Mutating a nanobody against a clostridial NUDIX domain-containing protein

The target was a NUDIX domain-containing protein from Clostridia: MVQVAFYDRAEDSVYKFAVIGAKKDGRWLLCRHGKRNTWECPGGHREAGERIEDTAKRELFEETGAETYVLHPVCAYSCMRNGGEASFGMLYFAQIESLGILPDYEIAEVKCFDELPKEREFWTYPDIQPYLIEKLDSFIEKGLAKE

The starting nanobody, numbered sequentially along its chain, was: DVQLVESGGGLVQAGGSLRLSCAASGFTSSSPLMYWGRQAPGKGREWVSGIWLPSGRTAYASSVKGRFTISRDNAKNTLYLQMNNLKPEDTALYYCVKYVDDYLGSGATVGTVDYWGQGTQVTVSS

Folding the sequences together gives this model.
């Protein structure tokens, strides 16, 4: 079981990954890896020389082909298995205006969803990303970003 | 204010090589992405290759991997595409793209794709 916790933020050097909850036309935009039947938010690990925001921009492009957007930092989060060390990510919210060509990487499909299924078999990260969506719903409700 | 000018296209025999250049001016953006795209007549746009500034990570479409090499000279603000072992199916208008971003007072970032140049024609004869 993975435990998720949220924080206002952390030092940039702590973040190992970025995850972007993306919406277009009021709907959640998710991606599916070509070797999977599951869905996930765009995101991935930080590479050498990147600030975590650079990671978010890169992963958003690579995994959706987004061309115009507004990217909001939301919060830090941690993932921890029982007895293990926590790893930290930065959660973003992106309001996508337009998409371009999906780059020829590992993502086979990008799709919009009006509502996100709660079934574990839908999610690539069922113990993590549903909780990120709940956090994003709260962020959007407070009016800190436009859908 | 931002200009992208592609050059280096031309007519080349199959198996040959060309080096494309994209000179960028009029921007100071820290945006991490530049890429090459192409469009053959009557077809949609195709992503070809990209490079990420902070890491220097490069990526290539499967159709060109192993034949094309992207690079960037930050001092000259110029993006390059070395194209080797060219094939007739590489015939297209090649263009470069830069993402730009701007920070809002709220801490959010507006990102836009951006600044398509006029392109440079590559024609590969069989």
């Amino acid at each position: 079981m993975v435990q998720v916790a949220f924080y206002d933020r952390a030092e940039d050097s702590v973040y190992k990954f970025a995850v972007i909850g993306a919406k277009k036309d009021g709907r959640w935009l998710l991606c599916r890896h070509g070797k999977r039947n599951t869905w996930e938010c765009p995101g991935g690990h930080r590479e050498a020389g990147e600030r975590i925001e650079d990671t978010a921009k890169r992963e958003l492009f690579e995994e959706t082909g987004a061309e115009t957007y507004v990217l909001h930092p939301v919060c830090a989060y941690s993932c921890m298995r029982n007895g293990g060390e926590a790893s930290f990510g930065m959660l973003y919210f992106a309001q996508i205006e337009s998409l371009g060509i999906l780059p020829d990487y590992e993502i086979a499909e990008v799709k919009c969803f009006d509502e996100l299924p709660k079934e574990r078999e839908f999610w690539t990260y069922p113990d993590i990303q549903p909780y990120l969506i709940e956090k994003l719903d709260s962020f959007i409700e407070k009016g800190l970003a436009k859908e | 204010d931002v200009q992208l000018v592609e050059s280096g296209g031309g007519l080349v025999q199959a198996g040959g090589s060309l080096r494309l250049s994209c000179a960028a001016s009029g921007f100071t953006s820290s945006s991490p992405l530049m890429y090459w795209g192409r469009q053959a007549p009557g077809k949609g746009r195709e992503w070809v290759s990209g490079i990420w500034l902070p890491s220097g990570r490069t990526a290539y479409a499967s159709s060109v991997k192993g034949r094309f090499t992207i690079s960037r000279d930050n001092a000259k603000n110029t993006l390059y595409l070395q194209m080797n072992n060219l094939k007739p199916e590489d015939t297209a208008l090649y263009y470069c793209v830069k993402y730009v971003d701007d920070y809002l007072g709220s801490g959010a970032t507006v990102g836009t794709v951006d600044y398509w140049g006029q392109g440079t024609q590559v024609t590969v004869s069989s």

All structures and binding effects here were predicted rather than measured, and could be mistaken.

Variant 1. A note on S55N/T109D: predicted binding went down. S55, in CDR2, had only grazed the target, but T109, in CDR3, had hydrogen-bonded to target E53 and paired backbones with target L71. An aspartate might have been repelled by E53, but the variant had no reliable pose, and neither mutation could be blamed alone.

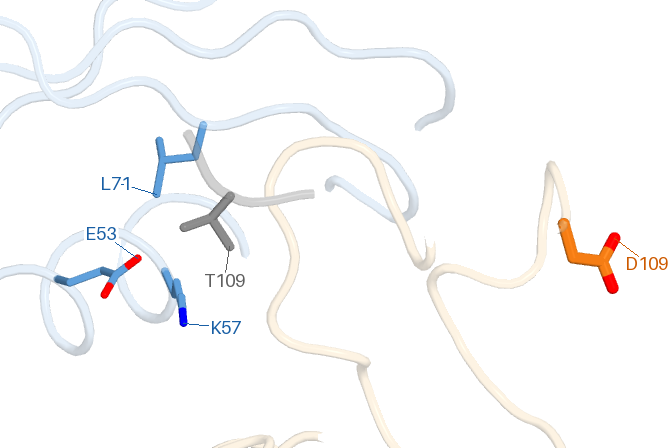
T109D laid onto the earlier pose near target E53, K57 and L71, with the old side chain gray, the new one orange and target residues blue. The close-ups each come from a single predicted structure, whose polar contacts are dashed; a bond that most other predictions lack is treated as absent in the text.

Variant 2. If I had to sum up the prediction for V113N in a word, it would be "worse." This CDR3 valine had rested against target E67 and shared a backbone hydrogen bond with it. Valine favors extended strands more than asparagine does, so the pairing may have suffered, though the variant could not be placed with confidence.

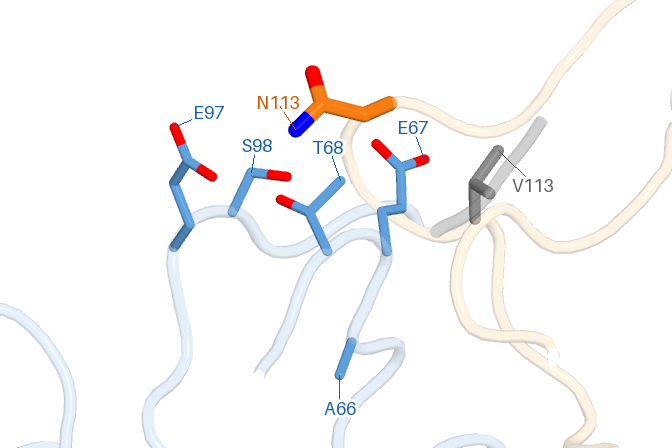
V113N overlaid on the earlier pose, near target E67 and T68.

Variant 3. Predicted binding strength for R57S seemed lower than for the working design. The CDR2 arginine had formed salt bridges with target E47 and E62, despite lying near the target's positive R58. No dependable pose emerged, but a short, neutral serine presumably could not replace those bridges.

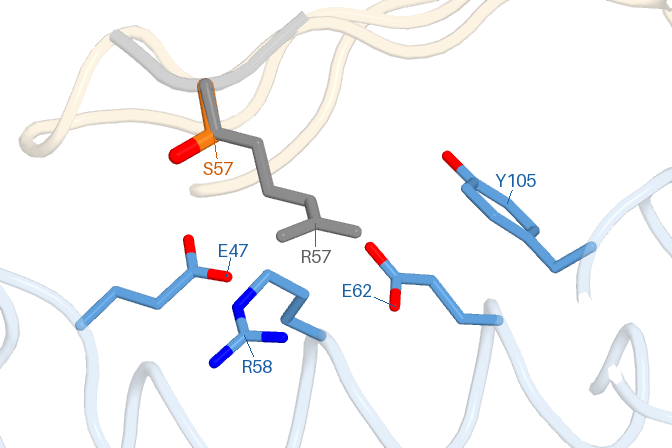
R57S overlaid on the earlier pose, near target E47, R58 and E62.

Variant 4. Judged against the working design, the S106D variant's modelled hold was looser. S106, in CDR3, had made no lasting contact with the target, and the variant's placement was uncertain, so the contacts offered no explanation.

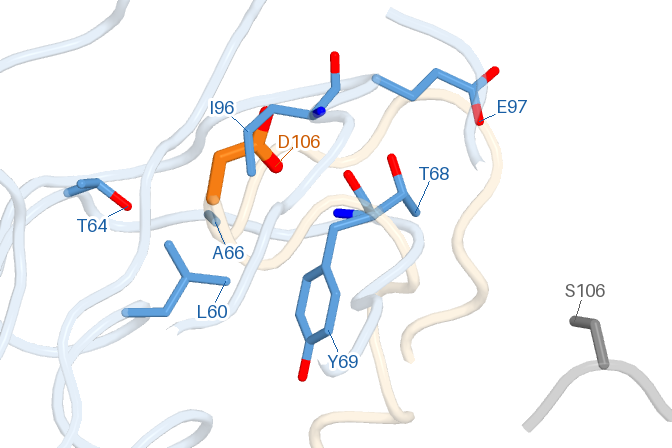
S106D overlaid on the earlier pose, near target T68, Y69 and E97.

Variant 5. Swapping in Y99D left the nanobody a weaker predicted binder. This CDR3 tyrosine had lain against target F61 and hydrogen-bonded to the backbone of target A66. The new pose was unresolved, but aspartate probably lacked both the surface to cover F61 and the reach for that bond.

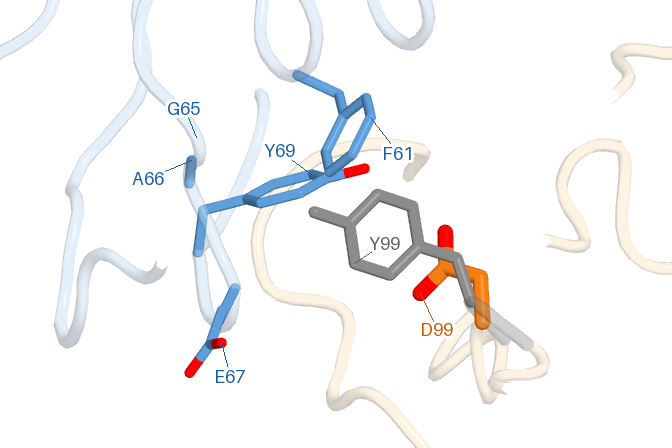
Y99D overlaid on the earlier pose, near target F61 and A66.

Variant 6. Next came T109Y, and the result was a looser predicted binder than the working design. Tyrosine kept a hydroxyl, but on a much larger side chain, which perhaps did not fit where threonine had met target E53 and L71. There was no trustworthy pose to confirm this.

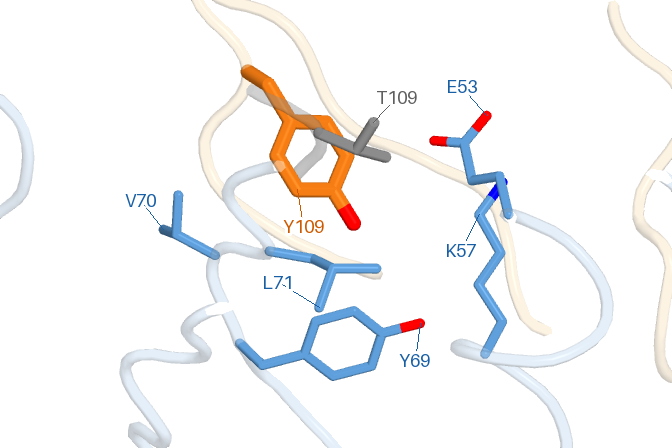
T109Y overlaid on the earlier pose, near target E53 and L71.

Variant 7. A note on G107L: computed binding fell. This CDR3 glycine had just brushed target P73, and the variant found no convincing pose. Glycine allows backbone turns that leucine resists, so the cost may have been in the loop's shape.

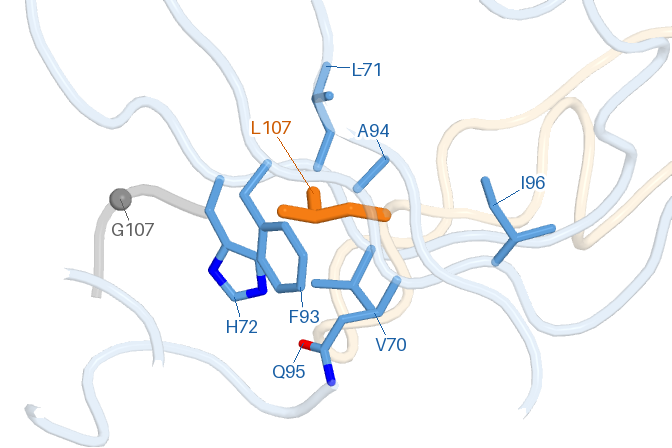
G107L overlaid on the earlier pose, near target V70, L71 and H72.

Variant 8. In a word, the forecast for D101L was "worse." D101, in CDR3, had made a salt bridge with target K57. Leucine had no charge to offer the lysine, a plausible cause, although the variant's position remained in doubt.

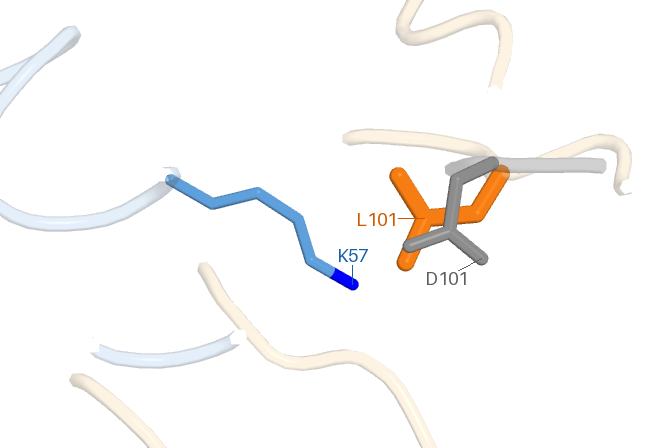
D101L, shown with target K57.

Variant 9. Binding for P32L/V110L was predicted to be weaker than for the working design. P32, in CDR1, had sat against target K57, while V110, in CDR3, had lightly touched target Y69 and V70. Both mutations added bulk, but with no clear pose and neither tested alone, the cause stayed open.

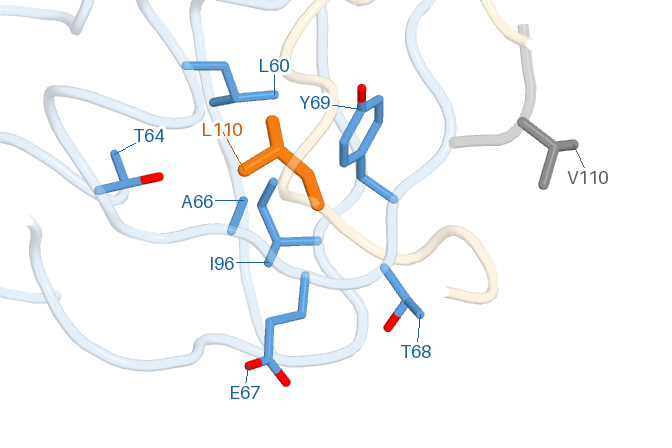
V110L overlaid on the earlier pose, near target T68, Y69 and I96.

Variant 10. Beside the working design, L33E had a looser predicted grip. The CDR1 leucine had nestled against target F61. The variant could not be positioned reliably, but burying a charge against that oily ring would likely have been costly.

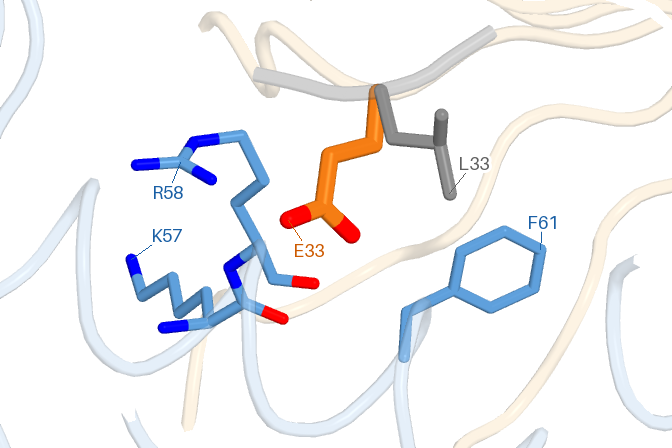
L33E overlaid on the earlier pose, near target K57, R58 and F61.

Variant 11. Swapping in Y99T gave a weaker binder in the prediction, again without a secure pose. Threonine was neutral and kept a hydroxyl, yet it fell short as aspartate had. That pointed to the loss of tyrosine's ring and reach at target F61 and A66.

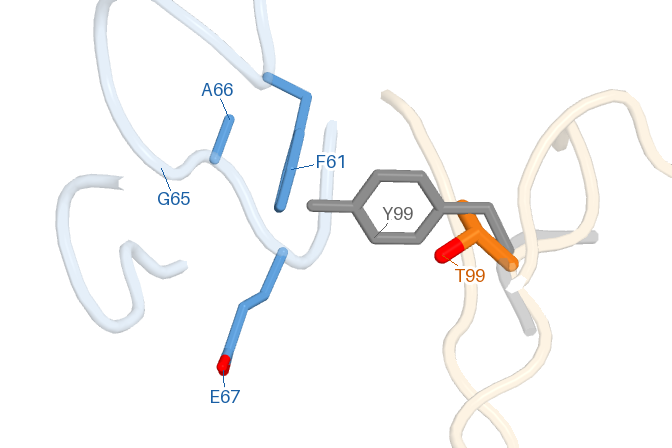
Y99T overlaid on the earlier pose, near target F61 and A66.

Variant 12. With G111S under evaluation, the result was a far tighter predicted binder. The CDR3 glycine had offered target Y69 only a backbone hydrogen bond; serine kept it and also packed against Y69. Nanobody S55 and Y103 gained hydrogen bonds to target E47 and K57, respectively, and V110 settled against target V70, while P54 left target D54. Serine may have steadied the CDR3 strand. This became the working design.

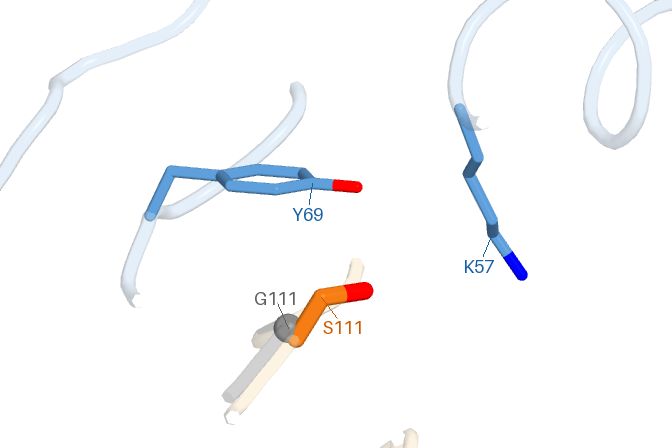
G111S, shown with target K57 and Y69.

Variant 13. A note on S111R/D114P: predicted binding rose sharply. Arginine gave up serine's contacts with target Y69, but lay against target V70 and formed a salt bridge with target E97. Further along CDR3, D114 had lacked a steady partner, whereas proline fitted against target E67 and T68 and removed a negative charge from an acidic neighborhood. Nanobody Y103 gained a hydrogen bond to target E53, while S55 lost its bond to target E47. Either mutation could have helped, and both were carried forward.

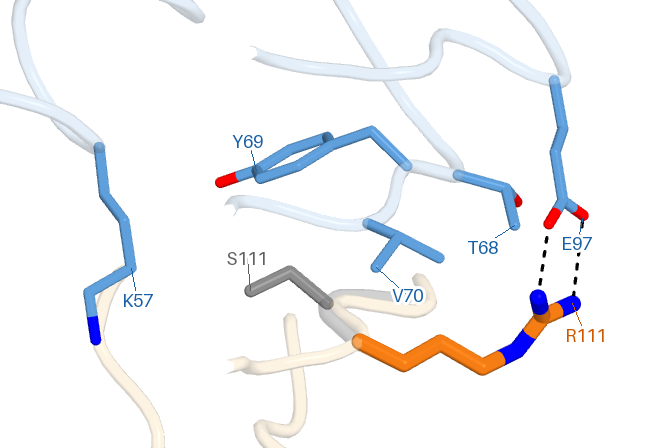
S111R, shown with target T68, Y69, V70 and E97.

Variant 14. My one word for the S29G prediction would be "better." Neither serine nor glycine at this CDR1 position kept up any contact with the target, so the contacts did not explain the gain. The mutation joined the working design.

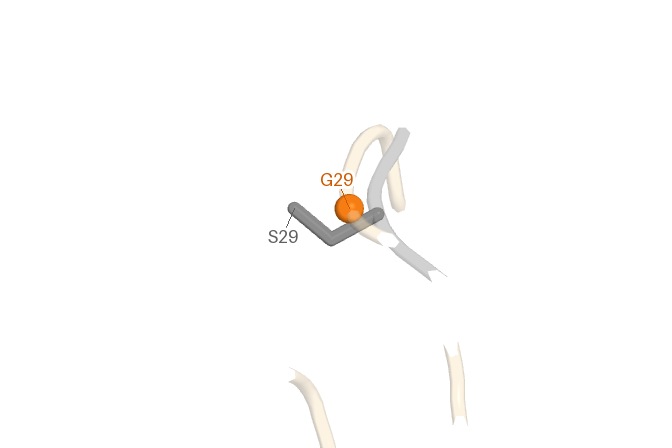
S29G, with no target residue close enough to be drawn.

Variant 15. Predicted binding strength for R57W/T109L came out far lower than for the working design. Tryptophan packed against target R58, E62 and Y105, but forfeited arginine's salt bridges to target E47 and E62. T109 by now hydrogen-bonded to target H72; leucine still touched H72 but lost the bond. Nanobody W47 also slipped off target F61. Both mutations traded polar bonds for bulk, a likely cost, though their shares could not be separated.

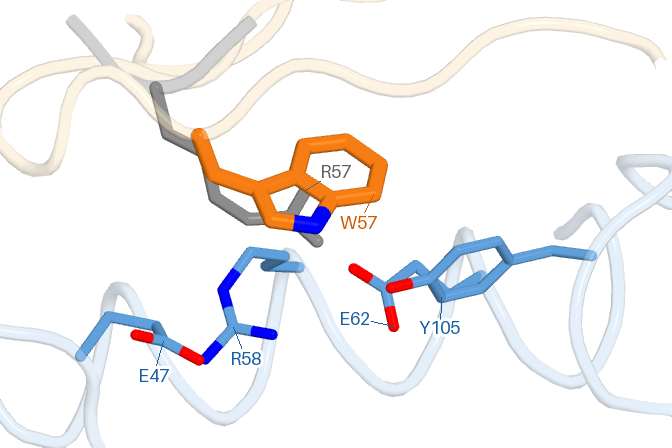
R57W, shown with target E47, R58, E62 and Y105.

Variant 16. Judged against the working design, Y99R had a much looser modelled hold. Arginine found a hydrogen bond to target Y69, but lost tyrosine's packing on target F61 and E67 and its bond to the target's A66 backbone. Acidic, neutral and basic replacements had now all fared worse, suggesting that the ring and its well-placed hydroxyl mattered.

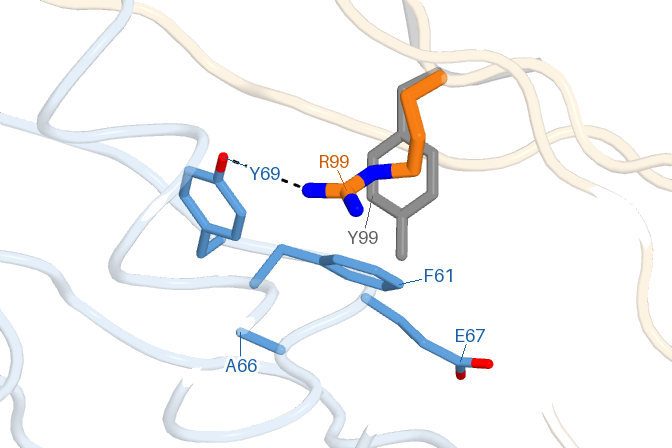
Y99R, shown with target F61, A66, E67 and Y69.

The best design overall was variant 14, which carried S29G/G111R/D114P and had a confidently modelled interface and far better predicted binding than the start: DVQLVESGGGLVQAGGSLRLSCAASGFTGSSPLMYWGRQAPGKGREWVSGIWLPSGRTAYASSVKGRFTISRDNAKNTLYLQMNNLKPEDTALYYCVKYVDDYLGSGATVRTVPYWGQGTQVTVSS

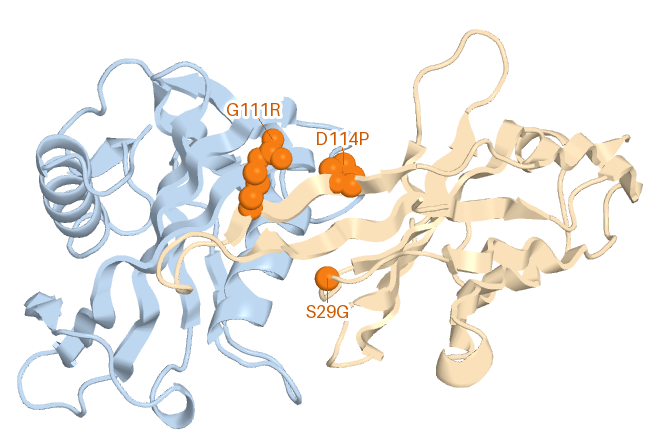
The final complex, with the target pale blue, the nanobody pale orange and side chains that differ from the start as orange spheres.

So what did this target want? The predictions favored hydrophobic and aromatic cover for target F61, supplied by nanobody L33, Y35, W47, W52 and Y99. Around it they favored matched charges: nanobody R57 for target E47 and E62, D101 for target K57, and R111 for target E97. Nanobody Y103 added hydrogen bonds to target E53 and K57, and S62 to target D104.

They also favored a CDR3 running along the target's strand. In the final model the pairing had shifted by one residue, with nanobody V110 and T112 bonded to the backbones of target L71 and Y69. A small, polar T109 met target H72, and the nonpolar V113 and P114 sat at the other end, by target E67 and T68.

The changes to avoid, on these predictions, were replacing nanobody Y99, removing the charge at R57 or D101, putting a charge against target F61, adding bulk at nanobody G107 or T109, and introducing S106D or V113N.